# A nanobody interface on a bacterial DUF86 protein

The starting design is a nanobody (VHH) that sits on a mostly helical face of a bacterial DUF86 domain-containing protein. Its CDR3 lays hydrophobic side chains against the helices, CDR2 meets an acidic patch, and CDR1 touches the edge of the site.

Target sequence: MPKADEVRLRHMLDAGREALGYVQGRSRADLESDTMLARAVVRCLEIIGEAAARTSEATRSRYNQVPWAEMVGMRNSLIHAYFDIDLDTVWATLMDDLPPLIAKVEAILAAAHASGS

Starting design: DVQLVESGGGLVQPGGSLRLSCAASGRTFSDYIMGWFRQAPGKEREFVVAIRSSGRTVDAVSLEGRFTISRDNAKNTVYLQINSLRPEDTAVYYCASRSVFDISPIPPPKYYLYWGQGTLVTVSS

A model of the two together, with the target as the first chain:
Amino acid sequence: MPKADEVRLRHMLDAGREALGYVQGRSRADLESDTMLARAVVRCLEIIGEAAARTSEATRSRYNQVPWAEMVGMRNSLIHAYFDIDLDTVWATLMDDLPPLIAKVEAILAAAHASGS
Amino acid sequence: DVQLVESGGGLVQPGGSLRLSCAASGRTFSDYIMGWFRQAPGKEREFVVAIRSSGRTVDAVSLEGRFTISRDNAKNTVYLQINSLRPEDTAVYYCASRSVFDISPIPPPKYYLYWGQGTLVTVSS
């Protein structure tokens, strides 16, 4: 895996962990009442999508357990999406789909470190 | 790409029940939110219900709980159980899928990437 793509995977991981940290102890209602929280979480999702979009085709093909096309689609939605962001859907993505993504990225980075050592 | 194939439509009597199936092929099923839509003659396509890979659902409020979605991730299949069928439920029913990471609203059909051909449900006396 190219070094630049490893950095992009680390950015995804860091942003994903950051988003989950922001919502720790929070509720769906907090996304609606706390505009700063909502913006911070959406920004973390933008970082994840951008990192996915910049990852090379070779790396995407090698680690096809990661839903690359779907994450690039998320980034594209966010670029257009001030009034199209649905906070119920953001909350569901954070609770249901972000933790499995983080686990997959962790496993990829762990395997790459073991091989490169 | 994902291909979606609906089945289970047919002619049923009012008050009856029907289970629709949607088989997905291609990419990993768990990467998609699966939804059901319907289109009655002369009407716009209407959101019925959707389900995430987690089992979390989003239901159309107007359908009074008569429509139950479920999914079997091992079989790449989503189901729609329709109970207490009424003549106004007559429609072509469509299975559709969208990304789990798409943070747009769930009901609008424009956010769904892949669609089946549809299966006709006719409710008549």

Numbering is sequential along each chain, not by an antibody scheme, and residues belong to the binder unless marked as the target's. Phe101 lies against target Met71, Met74 and Leu101, and Ile103 against target Leu78, Ile85 and Val90. Arg52 and Arg56 both pair with target Asp96.

All structures, and all verdicts on whether a mutation strengthens, weakens or maintains binding, are computed rather than measured. Each step mutates the parent, the best design up to that point, and is compared with it.

## CDR1, CDR2 and the target's acidic residues

Step 1, p.Asp31Leu/p.Ile106His, gives much lower predicted affinity. In the parent, Asp31 rests on target Pro67 near the like charge of target Glu70, and Ile106 grazes target Thr89. Removing a repulsion might seem helpful, but the variant cannot be placed reliably, so no new contacts explain the loss.

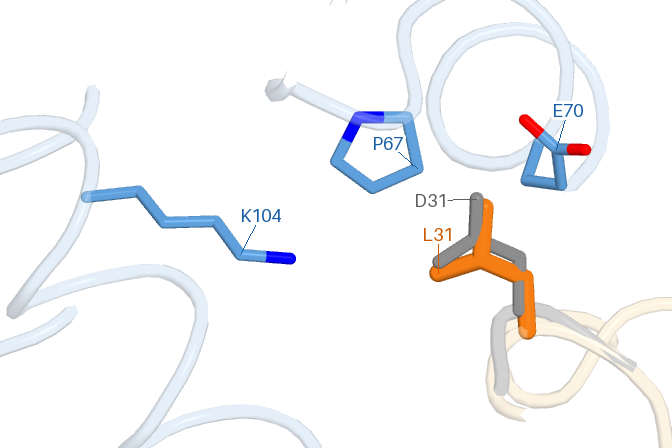
The p.Asp31Leu site, with the old side chain gray, the new one orange, and target Pro67, Glu70 and Lys104 blue. In every panel, a dashed line is a polar contact in that particular model; only those that persist from model to model count as bonds in the text.

In step 2, p.Arg52Ile/p.Arg98Leu is predicted to destabilize the complex severely. Arg52 forms salt bridges with target Asp96 and Asp97 and a hydrogen bond to target Thr93, whereas Arg98 only brushes target Thr89. No dependable binding mode emerges. Losing Arg52's polar contacts is the likelier cause, though the mutations are not separated.

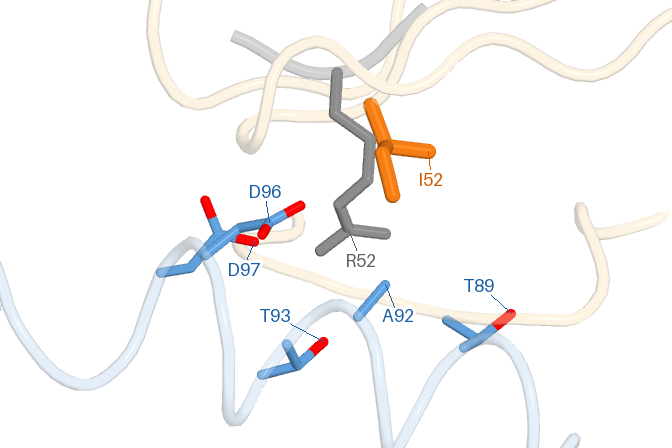
The p.Arg52Ile variant laid onto the parent's pose, near target Thr93, Asp96 and Asp97.

With p.Ser53Asn in step 3, computed binding goes down. Serine hardly reaches target Asp97, while the longer asparagine hydrogen-bonds to it. The contacts leave the decline unexplained: an added hydrogen bond need not be a net gain.

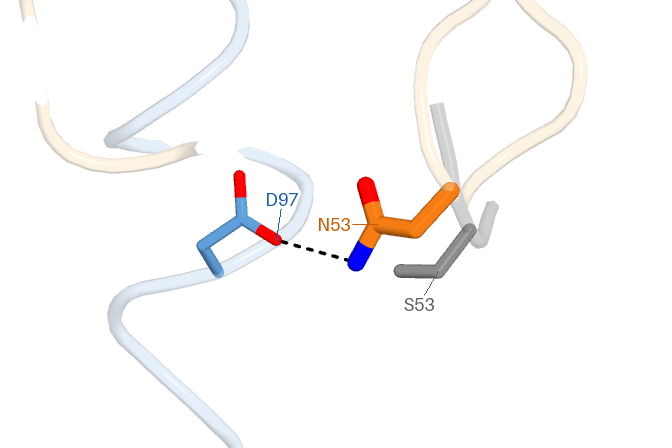
The p.Ser53Asn mutation beside target Asp97.

## The rim of the site

Step 4 introduces p.Tyr32Phe/p.Ser104Arg, and predicted affinity is much higher. Phe32 gives up tyrosine's hydrogen bond and packing with target Glu70. Arg104 keeps the backbone hydrogen bond to target Thr89 and now leans on target Asp84, where a positive charge plausibly suits the acidic surroundings. Phe101 also gains contact with target Leu98 and a backbone hydrogen bond to target Asp97. Neither mutation can be credited alone, and both are carried forward.

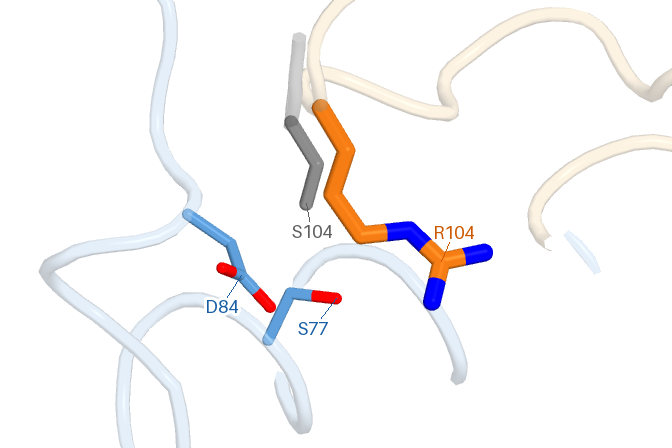
The p.Ser104Arg mutation with target Ser77 and Asp84.

Under p.Arg104Tyr, step 5, the modelled interface deteriorates sharply. A neutral, rigid ring replaces the flexible cation lying against target Asp84, and the nanobody no longer has a trustworthy placement. Serine did support a pose here, so the ring's bulk may matter as well as the lost charge.

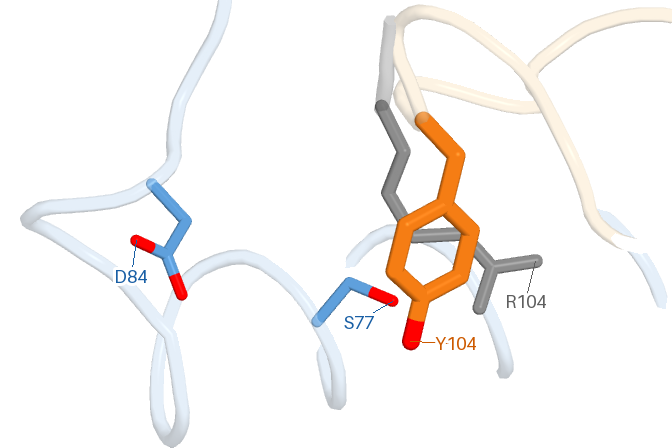
Target Ser77 and Asp84 around p.Arg104Tyr.

Step 6, p.Pro107Ser, is predicted to stabilize the complex and becomes the parent. Neither residue makes lasting contact with the target. Relative to the previous parent, Arg52 gains a hydrogen bond to target Thr93, while Phe101 loses the contacts it acquired in step 4. Releasing proline's backbone constraint may let CDR3 settle differently.

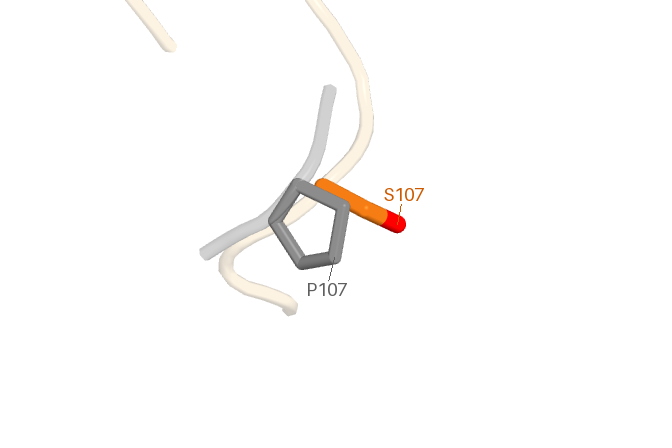
The p.Pro107Ser site, with no target residue near enough to draw.

Computed binding goes down steeply in step 7, with p.Asp31Ile/p.Arg52Thr. Ile31 removes the like charge near target Glu70 but finds no stable contact. Thr52 hydrogen-bonds to target Asp96, yet lacks arginine's salt bridges and its reach to target Ala92 and Thr93. A short neutral residue is probably a poor substitute, although Ile31 may contribute.

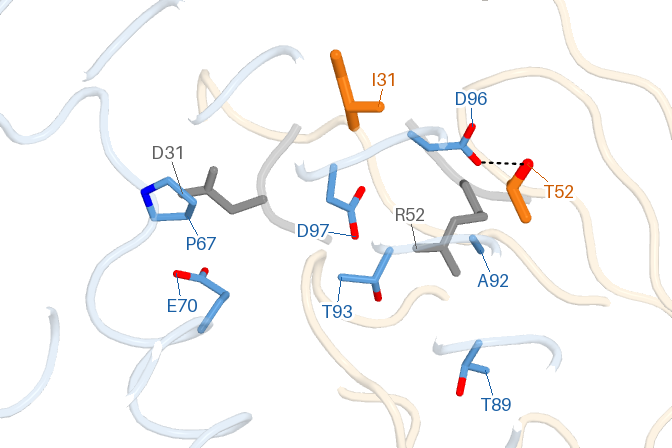
The p.Asp31Ile/p.Arg52Thr pair with target Pro67, Glu70, Thr93, Asp96 and Asp97.

## CDR3 along the target's helices and loop

Step 8, p.Ile103Pro, leaves predicted affinity about the same. Proline retains the packing against target Met74, Leu78 and Ile85 and the main-chain hydrogen bond with target Asp86, exchanging target Val90 for target Ser77. Elsewhere, Asp31 gains a salt bridge to target Lys104, and the binder's Arg104 leaves target Asp84. Gains and losses may cancel, and the parent stays.

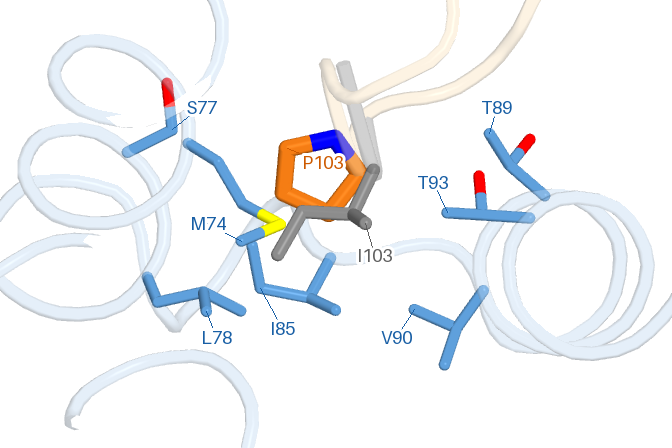
The p.Ile103Pro mutation among target Met74, Ser77, Leu78, Ile85 and Val90.

After p.Pro105Thr/p.Tyr111Phe in step 9, computed binding is essentially unchanged. Position 105 trades packing on target Asp86 for hydrogen bonds to the backbone of target Asp84. Position 111 loses its hydroxyl and now packs against that aspartate instead of hydrogen-bonding to it. This edge seems to accept either arrangement, and neither mutation is kept.

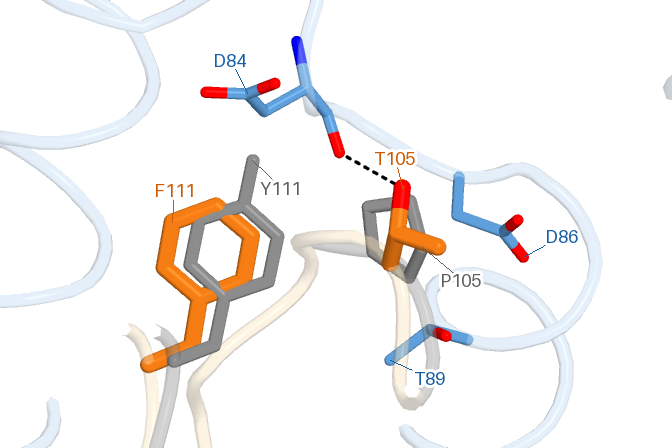
The p.Pro105Thr/p.Tyr111Phe pair near target Asp84, Asp86 and Thr89.

Step 10 makes p.Val100Ile/p.Ile103Leu, and the modelled interface improves. Ile100 stays against target Asp97 but loses target Glu70. Leu103 preserves isoleucine's contacts and also reaches target Leu45 and Thr93. Leucine branches farther from the backbone and may fill this hydrophobic hollow better, though its effect is not isolated. Both mutations pass into the parent.

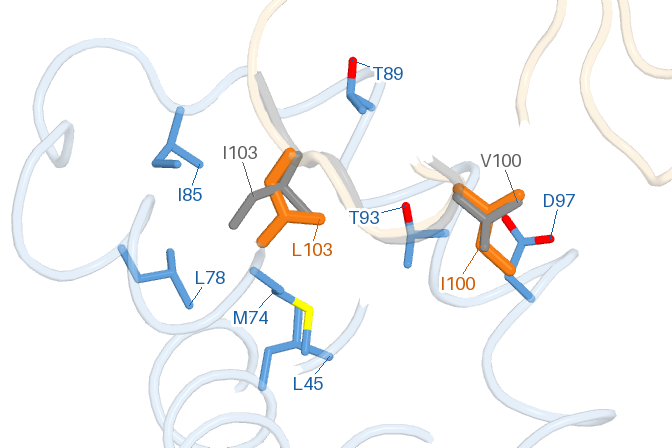
The p.Val100Ile/p.Ile103Leu pair with target Leu45, Met74, Leu78, Thr93 and Asp97.

## Around position 101

In step 11, p.Ser54Asn/p.Phe101Pro is predicted to destabilize the complex greatly. Asn54 engages target Asp96 much as serine does. Pro101 still touches target Pro67, Glu70, Met71 and Met74, but falls short of target Thr93, Asp97 and Leu101, and Arg52 loses its hydrogen bond to target Thr93. The missing aromatic ring is the likelier cause.

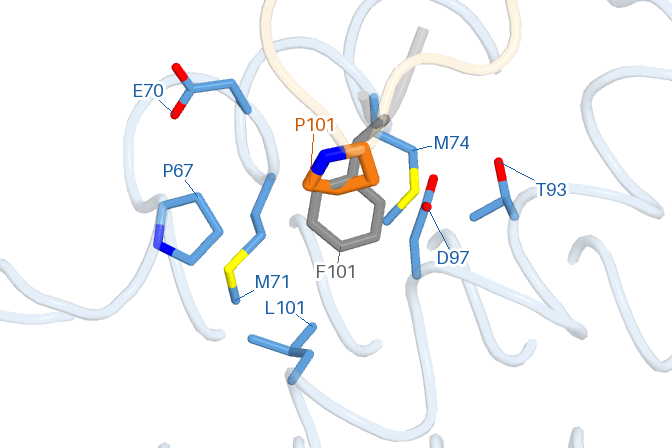
The p.Phe101Pro mutation facing target Met71, Met74, Thr93, Asp97 and Leu101.

For p.Phe101Tyr/p.Pro105Val, step 12, predicted affinity is lower. Val105 rests on target Asp86 as proline does. Tyr101 adds a hydrogen bond to the backbone of target Asp97 but loses target Leu101, while Leu103 slips off target Leu45. The hydroxyl may disturb the nonpolar packing, though a cost from valine cannot be excluded.

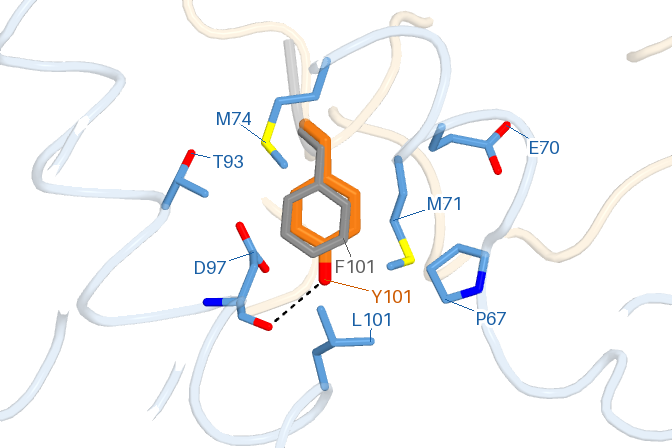
Target Met71, Met74, Asp97 and Leu101 surrounding p.Phe101Tyr.

## The CDR2 arginines and the CDR3 tip

Step 13 tests p.Arg56Ala/p.Leu103Ile, and computed binding goes down. Alanine lacks Arg56's salt bridge to target Asp96 and its contact with target Ala92. Returning to Ile103 surrenders target Leu45 and Thr93. Either loss could account for the result.

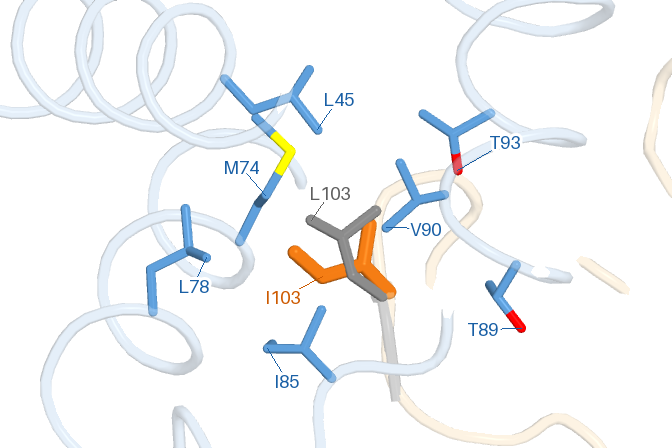
The p.Leu103Ile mutation with target Leu45, Met74, Leu78 and Thr93.

With p.Arg52Met alone in step 14, the modelled interface deteriorates. Methionine is long but uncharged and merely skims target Asp96, so the salt bridges and the hydrogen bond to target Thr93 disappear. A new hydrogen bond from Ser53 to target Asp97 apparently cannot compensate. This isolated change suggests that arginine's charged head matters here.

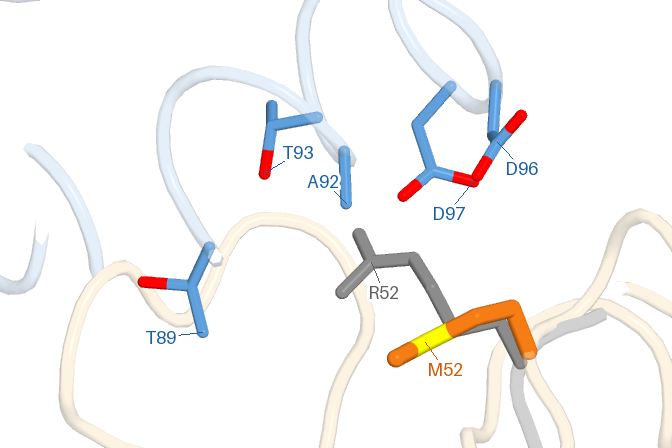
The p.Arg52Met mutation opposite target Ala92, Thr93, Asp96 and Asp97.

Step 15, p.Leu103Tyr/p.Arg104Lys, has far lower predicted affinity. Tyr103 hydrogen-bonds to target Thr93 but misses target Leu45. Lys104 lies against target Ala81 instead of target Asp84, without the backbone hydrogen bond to target Thr89. Arg52 also loses its salt bridges, suggesting that accommodating these CDR3 mutations pulls CDR2 out of position.

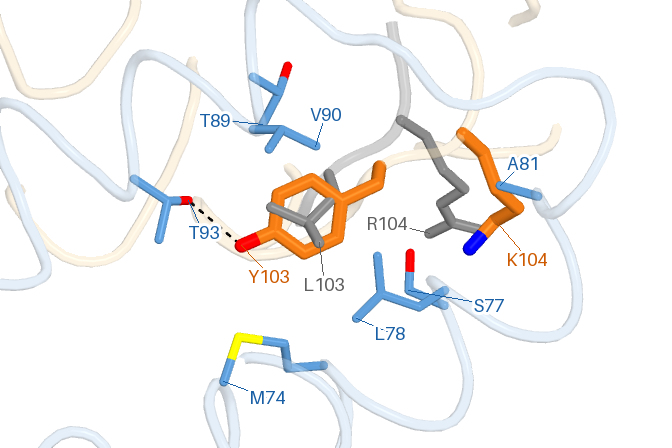
The p.Leu103Tyr/p.Arg104Lys pair beside target Ser77, Leu78, Ala81, Thr89 and Thr93.

In step 16, p.Pro105Asn leaves computed binding roughly level and is not adopted. Asparagine keeps proline's contact with target Asp86 and adds a hydrogen bond to it. That bond may only repay the cost of displacing water.

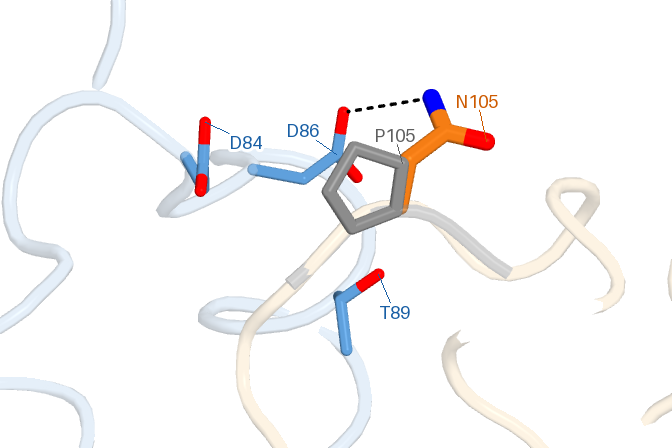
The p.Pro105Asn mutation next to target Asp84, Asp86 and Thr89.

Step 17, p.Arg56Lys/p.Leu103Ile, is predicted to destabilize the complex. Lysine preserves the salt bridge to target Asp96 but not the packing on target Ala92, and Ile103 again misses target Leu45 and Thr93. Keeping the charge does not rescue the pair, which hints that leucine matters, although arginine's shape may count too.

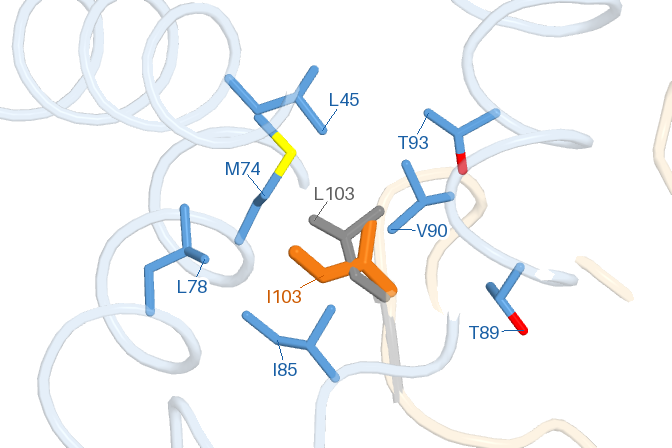
Target Leu45, Ile85, Val90 and Thr93 around p.Leu103Ile.

With p.Phe101Val in step 18, predicted affinity is much lower. The parent's ring spans the surface from target Pro67 to target Leu101, which a small branched side chain probably cannot cover. The variant yields no reliable pose in which to check this.

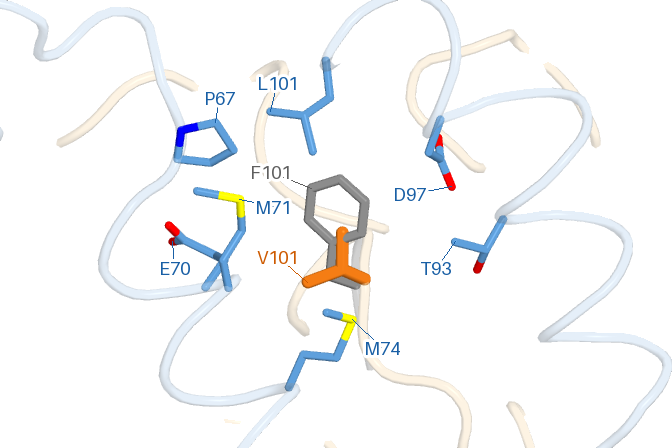
The p.Phe101Val site with target Pro67, Met71, Met74 and Leu101.

## The whole interface

The best design comes from step 10 and carries p.Tyr32Phe/p.Val100Ile/p.Ile103Leu/p.Ser104Arg/p.Pro107Ser. Its predicted affinity is much higher than the starting design's. The interface is modelled with confidence and also includes a salt bridge from Arg27 to target Glu70.

Final design: DVQLVESGGGLVQPGGSLRLSCAASGRTFSDFIMGWFRQAPGKEREFVVAIRSSGRTVDAVSLEGRFTISRDNAKNTVYLQINSLRPEDTAVYYCASRSIFDLRPISPPKYYLYWGQGTLVTVSS

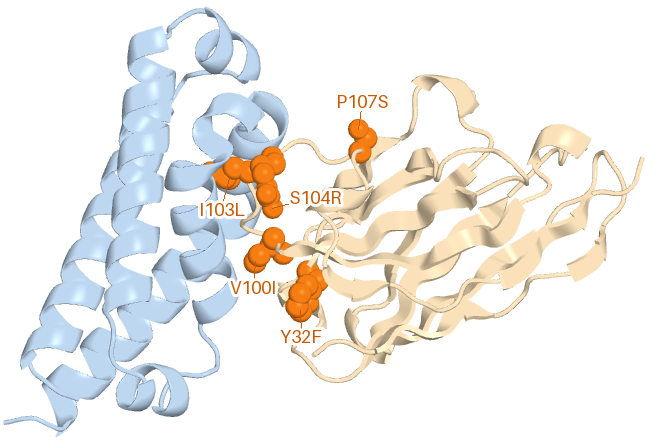
The final complex, with the target pale blue, the binder pale orange, and side chains that differ from the start as orange spheres.

The predictions favor a hydrophobic CDR3 core flanked by positive charge. Position 101 does best with phenylalanine against target Met71, Met74 and Leu101. Position 103 suits a medium aliphatic residue, apparently leucine for its reach to target Leu45, with its backbone bonded to target Asp86. Arginine is favored at 52, facing target Asp96 and Asp97, and probably also at 56 beside it and at 104 near target Asp84. Serine is preferred to proline at 107, while position 105 is fairly tolerant.

The predictions argue against shrinking Phe101, neutralizing Arg52 or placing tyrosine at 104. Paired mutations also cast doubt on tyrosine at 101 and 103. Extra hydrogen bonds alone bring no dependable computed gain on this target, so they are a poor trade for core packing or salt bridges.